# Fitting a minibinder to a helical surface

The surface this binder covers is largely helical, with tyrosines, methionines and other nonpolar side chains lying beside asparagines and a few charged residues. It belongs to a bacterial transcriptional activator domain-containing protein from Odoribacter, and the sequence shown may be a single domain of it.

Target: MRKEIQEWIEKGNRTEAVRLLEEWVGKHPADEEEWLLLGELLYADGKMTEALNKFNTVLRLNPDHRKAANYVVMINNILGYYCKDMFNP

Starting binder, 68 residues: SIMLRPAVAAVKKMTLPEVKKHRDAVQDRVPEEVRNGAKTEEDREELKLYIQLFHHVIDRIEELDAQQ

Predicted complex (target, then binder):
């Protein structure tokens, strides 16, 4: 499974990698590594709300997950400040 | 503005305390860039560079933690 996903990432087709990962985590919801990879791909695409959801899922599975916690802080900074800037021209 | 390639190269040479301090600095820089960057395409591109840099900073932290 991870080999197929890695091939799509190397080809630059993150859209297909995300599709495969979403299918995988739907069938294997306790696989924190795949939730993490999905979050990282969504982050790279700028889909911050979706990425946050995936990193929070990683933290539910493993509350001490350092990588996911770091991404959550970063994404909250992006989302909180971006929304404020949009409403305060 | 940042230049991504030199910034990534610098991150790859950092020790764990240095890269954790750098993580905090990158996170704090994002509000400044977003405040101005939501208004122009140039500012959005700068934010994108900080978003990409953060990914490398986090990967470096994980690499160093694995080495102990």
């Amino acid at each position: 499974m991870r080999k197929e996903i890695q091939e799509w990432i190397e080809k630059g087709n993150r859209t297909e990698a995300v599709r495969l990962l979403e299918e995988w985590v739907g069938k294997h919801p306790a696989d924190e590594e795949e939730w993490l990879l999905l979050g990282e791909l969504l982050y790279a695409d700028g889909k911050m709300t979706e990425a946050l959801n995936k990193f929070n899922t990683v933290l539910r599975l493993n509350p001490d997950h350092r990588k996911a916690a770091n991404y959550v802080v970063m994404i909250n900074n992006i989302l909180g400040y971006y929304c404020k800037d949009m409403f305060n021209p | 503005s940042i230049m991504l390639r030199p910034a990534v190269a610098a991150v790859k040479k950092m020790t764990l305390p240095e890269v954790k301090k750098h993580r905090d600095a990158v996170q704090d820089r994002v509000p400044e860039e977003v405040r101005n960057g939501a208004k122009t395409e140039e500012d959005r591109e700068e934010l994108k560079l900080y978003i990409q840099l953060f990914h490398h900073v986090i990967d470096r932290i994980e690499e160093l933690d694995a080495q102990q």

Every structure and effect on binding described here is a computed estimate, presumably reasonable but never measured. Each round alters the working design, meaning the best binder so far, and is compared with it.

## Round 1

Q: What happens when the binder's second helix takes the change Pro31 to Asp?

A: Predicted binding is reduced. Pro31 rests against the target's Tyr81, whereas the Asp variant cannot be placed on the target with confidence. A charged carboxylate is probably a poor substitute for a nonpolar ring here. The starting binder remains the working design.

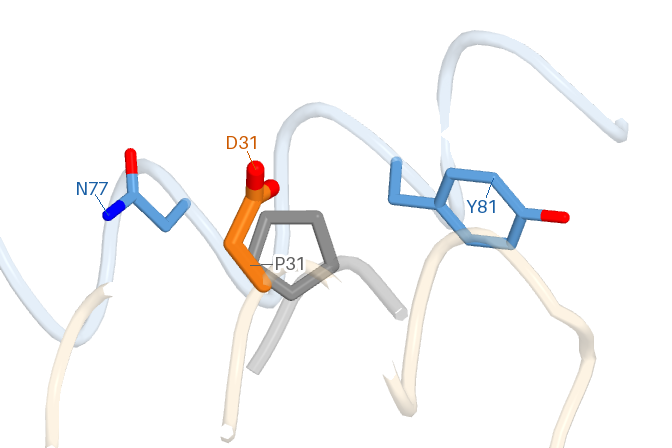
Pro31 to Asp near target Asn77 and Tyr81, with the old side chain gray, the new one orange and target residues blue. Throughout, dashed lines are the polar contacts of just the one model drawn; the description keeps to bonds found in a majority of the models.

## Round 2

Q: How does the binder fare with Val30 to Arg and Asn36 to His, both in helix 2?

A: Predicted affinity is far lower, and neither change is kept. Val30 lies against the target's Met74 and Ile78, while Asn36 has no steady contact. The variant has no reliable bound arrangement. A long, charged side chain on that nonpolar patch is the likelier cause, though the pair leaves this open.

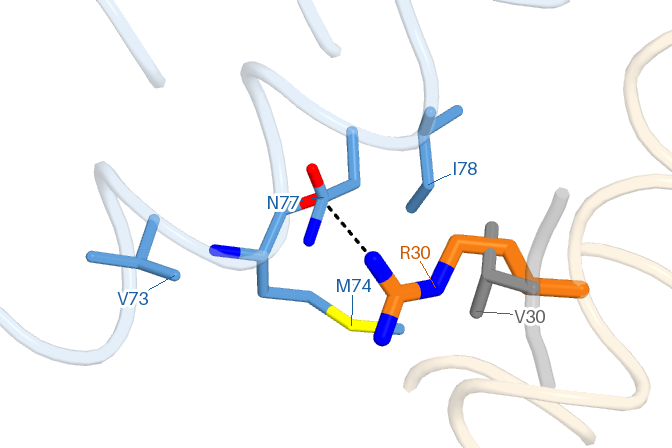
Val30 to Arg, with target Val73, Met74, Asn77 and Ile78.

## Round 3

Q: What does Pro31 to Ala do in helix 2?

A: It improves predicted binding, and Ala31 enters the working design. The contact moves from the target's Tyr81 to its Asn77. Alanine is small, uncharged and more comfortable in a helix than proline or aspartate, which may help this segment settle against the target.

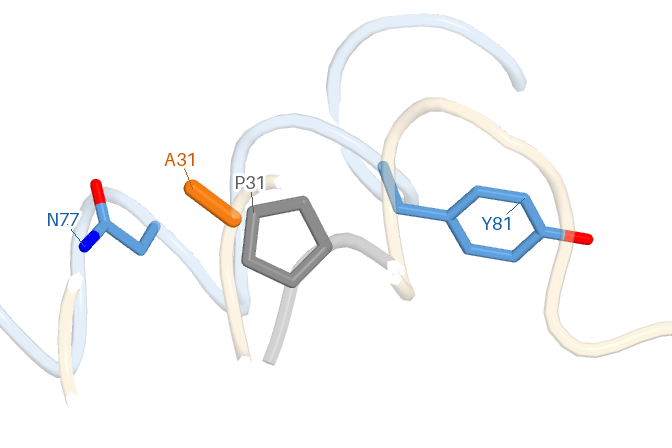
Pro31 to Ala, beside target Asn77 and Tyr81.

## Round 4

Q: In helix 3, what follows from Phe54 to Trp with Glu62 to Lys?

A: Predicted binding is greatly reduced, so both are dropped. Phe54 sits against the target's Asn70, Tyr71 and Met74, and Glu62 against its Lys67. No convincing complex emerges afterward. The larger ring may crowd its site, and the new lysine may repel Lys67; either could be responsible.

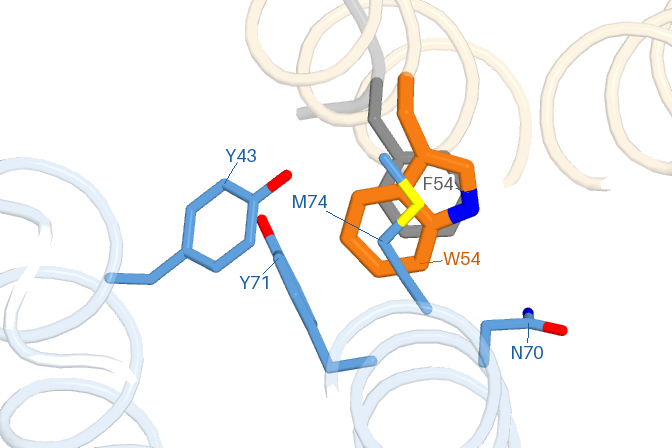
Phe54 to Trp, overlaid on the earlier design's pose, with target Tyr43, Asn70, Tyr71 and Met74.

## Round 5

Q: What is the effect of Ile58 to Leu and Asp65 to Glu, both in helix 3?

A: Predicted affinity is higher, and both are carried forward. Leu58 keeps isoleucine's contacts with the target's Lys67 and Asn70 and also reaches Tyr71. Glu65, like the aspartate, forms a salt bridge with the target's Arg66. Elsewhere, binder His55 gains packing against Tyr71, and binder Glu62 a salt bridge with Lys67. Different branching or a longer acid may seat the helix better, but the credit cannot be divided.

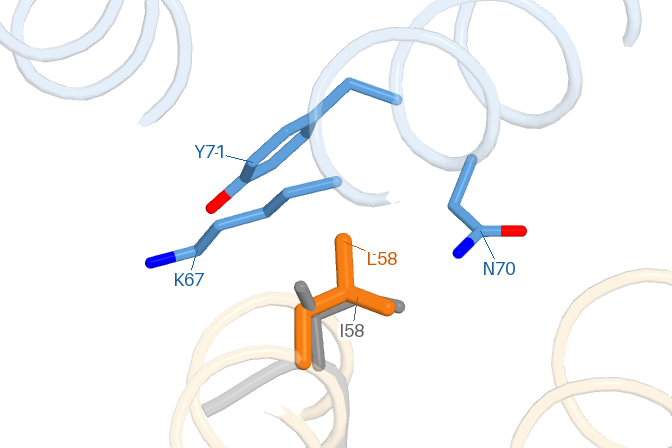
Ile58 to Leu, with target Lys67, Asn70 and Tyr71.

## Round 6

Q: What does Phe54 to Trp do by itself?

A: It sharply reduces predicted binding, and Phe54 stays. Its packing against the target's Asn70, Tyr71 and Met74 gives way to an uncertain placement of the binder. Tryptophan is aromatic too, so its size or shape is the probable difficulty.

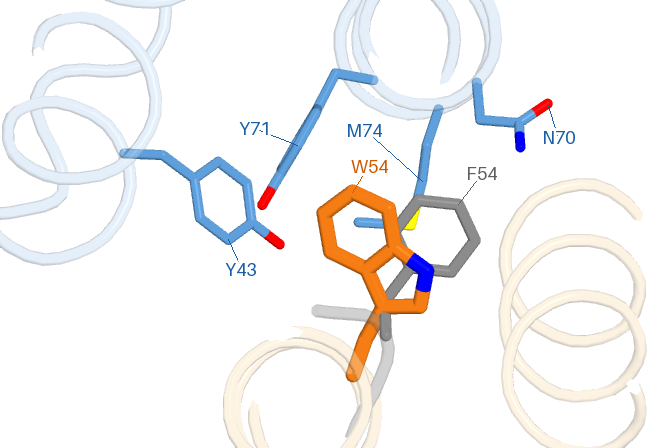
Phe54 to Trp, among target Tyr43, Asn70, Tyr71 and Met74.

## Round 7

Q: One position along helix 3, how does His55 to Trp fare?

A: Predicted affinity is much lower, leaving the working design as it is. His55 leans on the target's Tyr71, but the Trp variant finds no dependable position. There may be too little room for the larger ring system.

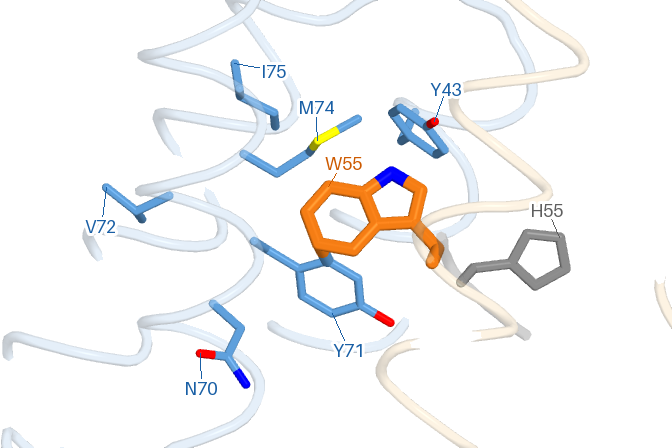
His55 to Trp, with target Tyr43, Asn70, Tyr71, Val72, Met74 and Ile75.

## Round 8

Q: What comes of Val34 to Phe in helix 2 with Leu58 to Arg in helix 3?

A: The pair greatly reduces predicted binding and is set aside. Val34 touches the target's Tyr81, and Leu58 its Lys67, Asn70 and Tyr71; the variant's contacts are too uncertain to read. Arginine would bring positive charge close to Lys67, although added bulk at binder position 34 could also matter.

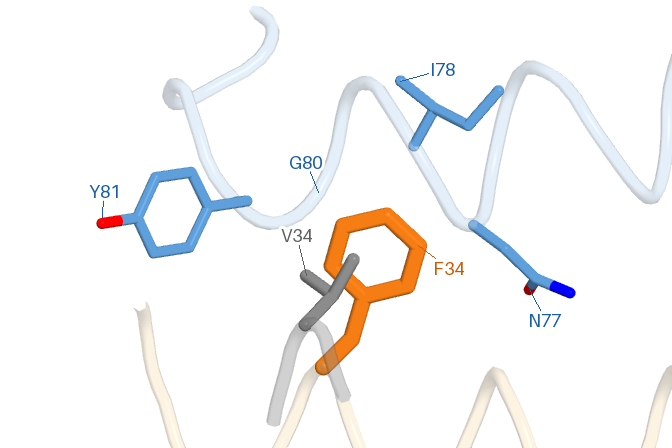
Val34 to Phe, overlaid on the earlier design's pose, with target Asn77, Ile78, Gly80 and Tyr81.

## Round 9

Q: How does the design respond to Phe54 to Gly and Glu65 to Gly in helix 3?

A: Its predicted affinity is far lower, and neither glycine is retained. The changes remove the ring covering the target's Asn70, Tyr71 and Met74 and the acid paired with its Arg66, and no trustworthy complex results. Glycine also tends to loosen helices, so several causes may combine.

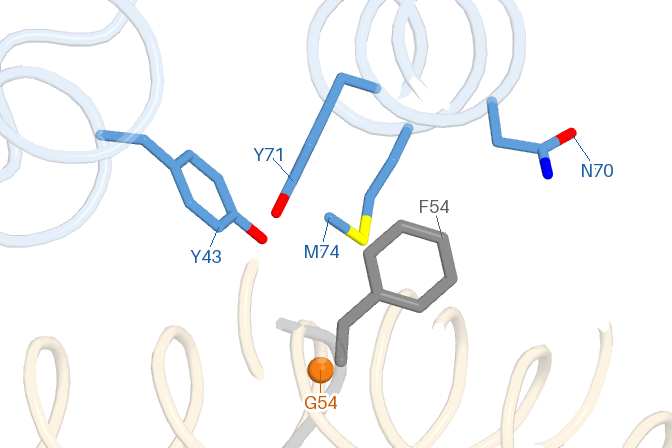
Phe54 to Gly, with target Tyr43, Asn70, Tyr71 and Met74.

## Round 10

Q: What about Phe54 to His with Leu58 to Phe, one helical turn apart?

A: Predicted binding is strongly reduced, and the working design stands. Both original residues meet the target's Asn70 and Tyr71, while the variant's placement is unresolved. Histidine is more polar than phenylalanine, and phenylalanine bulkier than leucine, so either might disturb this shared patch.

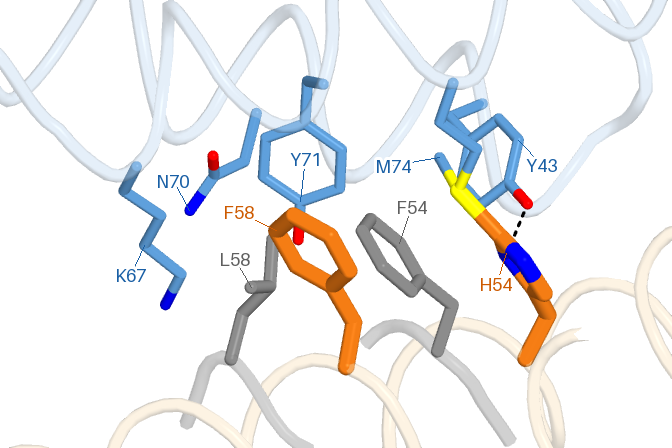
Leu58 to Phe and Phe54 to His, with target Tyr43, Lys67, Asn70, Tyr71 and Met74.

## Round 11

Q: What results from Arg23 to Thr in helix 2 and Glu65 to Phe in helix 3?

A: Predicted affinity is much lower, so both are discarded. Thr23 lacks arginine's contact with the target's Asn70. Phe65 lies against the target's Arg66 but cannot form a salt bridge. Binder Glu62 switches its bridge from target Lys67 to Arg66, and binder Lys20 no longer sits near the like charge of Arg66. That relief apparently fails to offset the losses, though neither change is isolated.

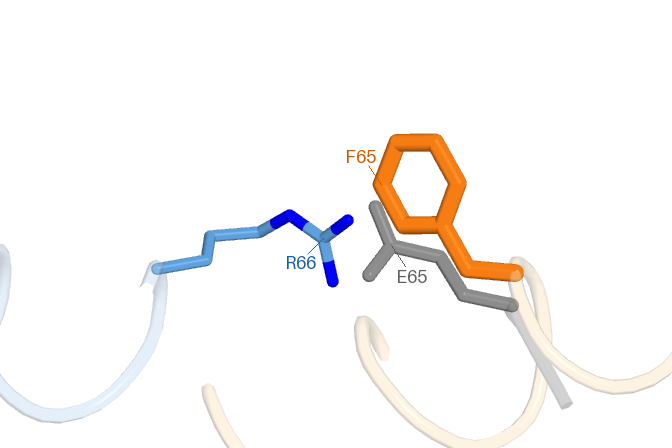
Glu65 to Phe, beside target Arg66.

## Round 12

Q: What does Glu65 to Ala do alone?

A: It greatly reduces predicted binding, and Glu65 remains. Alanine cannot make the salt bridge to the target's Arg66, and the binder is no longer placed reliably. Because alanine suits helices, the missing charge pair is a likelier explanation than a weakened helix.

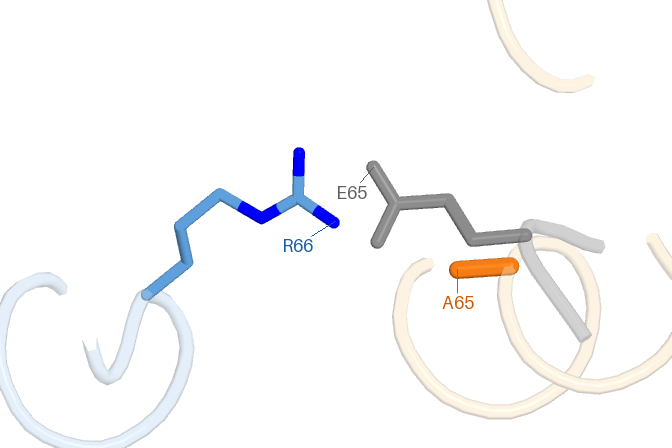
Glu65 to Ala, overlaid on the earlier design's pose, with target Arg66.

## Round 13

Q: How do Val34 to Lys in helix 2 and Leu64 to Ala in helix 3 affect the design?

A: Predicted binding is essentially unchanged, and the pair is not adopted. Lys34 touches the target's Ile78 where valine touches Tyr81, and binder position 64 has no steady contact in either form. Binder Val30 gains a contact with target Asn77, while binder Lys20 is no longer close to target Arg66. Both substitutions appear tolerable, unless opposing effects cancel.

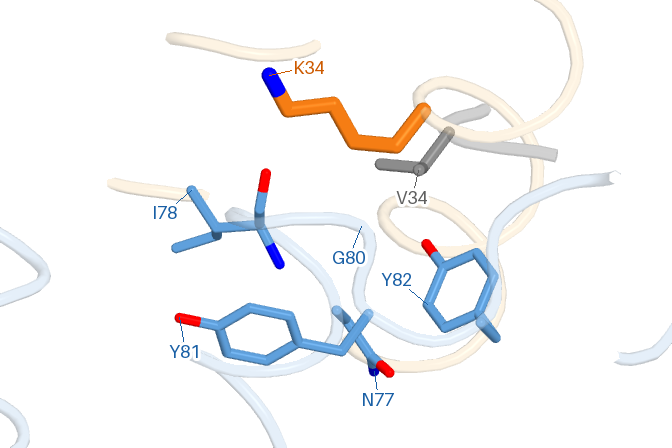
Val34 to Lys, with target Asn77, Ile78, Gly80, Tyr81 and Tyr82.

## Round 14

Q: What follows from Gln27 to Met in helix 2 with Glu65 to Asn in helix 3?

A: Predicted affinity is far lower, and neither is kept. Gln27 hydrogen-bonds to the backbone of target Asn70, touches target Val73 and has a backbone hydrogen bond with target Asn77. The variant yields no clear bound structure. Methionine lacks glutamine's amide, but asparagine also gives up the salt bridge to target Arg66, which round 12 suggests could be enough.

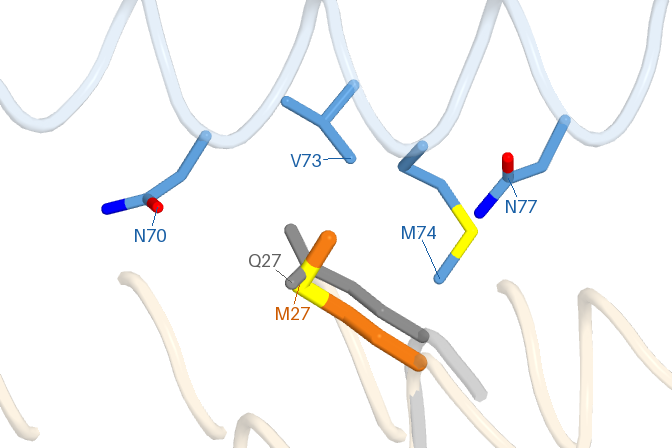
Gln27 to Met, overlaid on the earlier design's pose, with target Asn70, Val73, Met74 and Asn77.

## Round 15

Q: What is the effect of His55 to Pro in helix 3?

A: Predicted binding is greatly improved, and Pro55 joins the working design. Histidine contacts the target's Tyr71, whereas proline nestles against both Tyr43 and Tyr71. Binder Glu62 loses its packing against target Lys67 but keeps the salt bridge. A compact nonpolar ring may suit these tyrosines, consistent with the result for bulky tryptophan. Proline usually strains a helix, and the contacts do not show how that cost is absorbed.

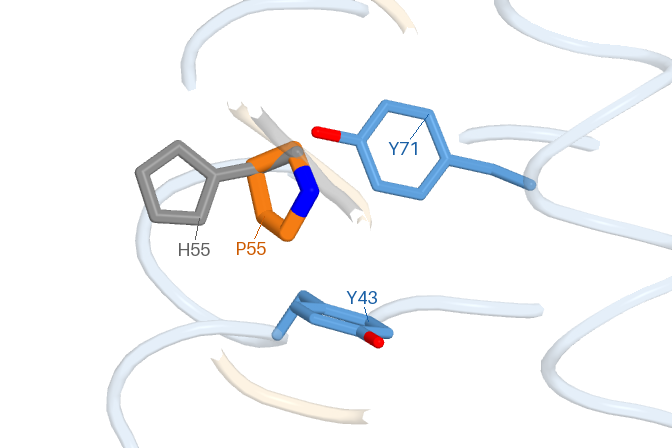
His55 to Pro, with target Tyr43 and Tyr71.

## Round 16

Q: How does the binder fare with Val30 to Gly in helix 2 and Phe54 to Leu in helix 3?

A: Its predicted affinity is much lower, so both are dropped. Val30 covers the target's Met74, Asn77 and Ile78, while glycine only grazes Met74. Leu54 still meets the target's Tyr71 and Met74 but loses Asn70. Thinner packing probably explains the decline, with each change's share unknown.

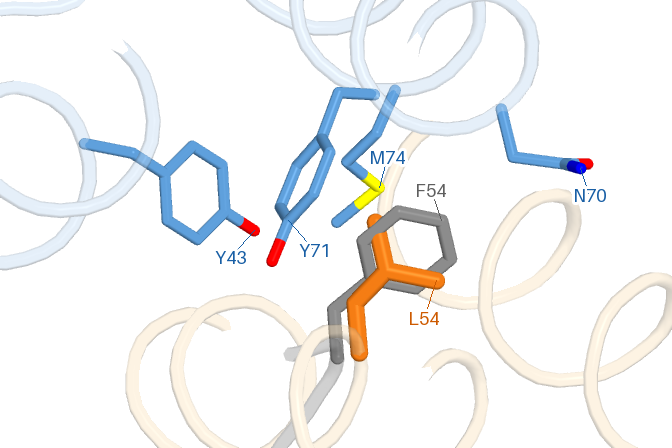
Phe54 to Leu, with target Tyr43, Asn70, Tyr71 and Met74.

## Round 17

Q: What does Ile51 to Phe do in helix 3?

A: It reduces predicted binding, and Ile51 stays. Phe51 preserves the backbone hydrogen bond with target Tyr43 and the packing against target Tyr43 and Ile78, and adds target Met48. However, binder Gln27 loses its backbone hydrogen bond with target Asn77. The larger ring may shift the binder enough to cost more than the new contact gives.

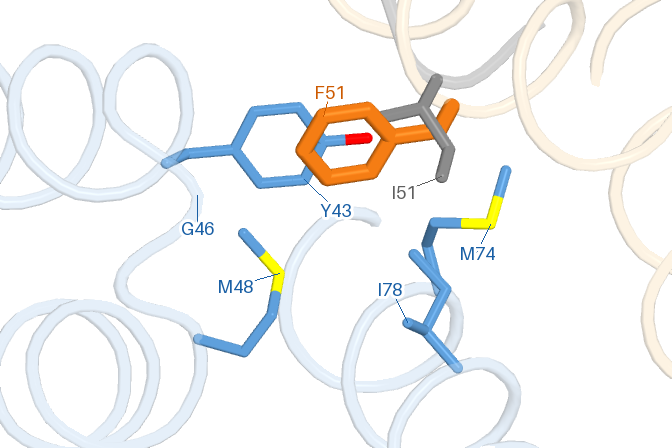
Ile51 to Phe, with target Tyr43, Gly46, Met48, Met74 and Ile78.

## What this target wants from a binder

The best design in the series is that of round 15, with predicted affinity far higher than the start. It carries Pro31 to Ala, His55 to Pro, Ile58 to Leu and Asp65 to Glu.

Final binder: SIMLRPAVAAVKKMTLPEVKKHRDAVQDRVAEEVRNGAKTEEDREELKLYIQLFPHVLDRIEELEAQQ

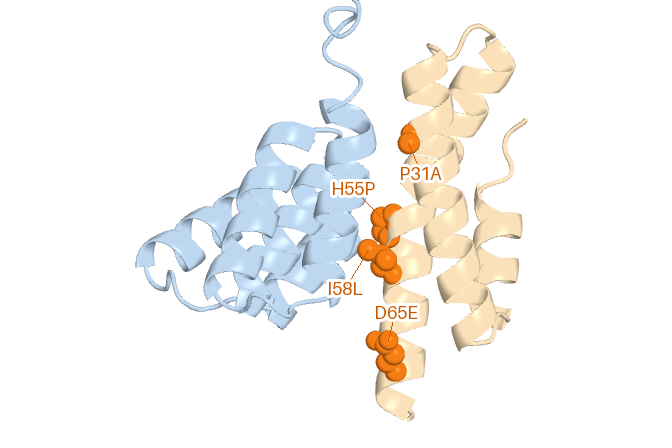
The whole final complex, with the target pale blue, the binder pale orange and side chains that differ from the start as orange spheres.

The predictions favor closely sized nonpolar side chains along binder helix 3: Ile51 against target Tyr43 and Ile78, Phe54 against target Asn70, Tyr71 and Met74, Pro55 against both of those tyrosines, and Leu58 against target Lys67, Asn70 and Tyr71. Farther along, they favor acids facing the target's positive charges. The case for Glu65 opposite target Arg66 is the clearest, since Glu62, opposite target Lys67, is never changed alone.

On binder helix 2, they favor a small, uncharged Ala31 beside target Asn77. Nonpolar Val30 and hydrogen-bonding Gln27 also look worth keeping, although that evidence comes from paired changes. Binder positions 34 and 64 seem to allow some latitude.

The predictions disfavor larger aromatic rings at binder positions 51, 54 and 55, aspartate at 31 and loss of the acid at 65. Less directly, they argue against arginine at 30 or 58 and against shrinking the side chains at 30 and 54.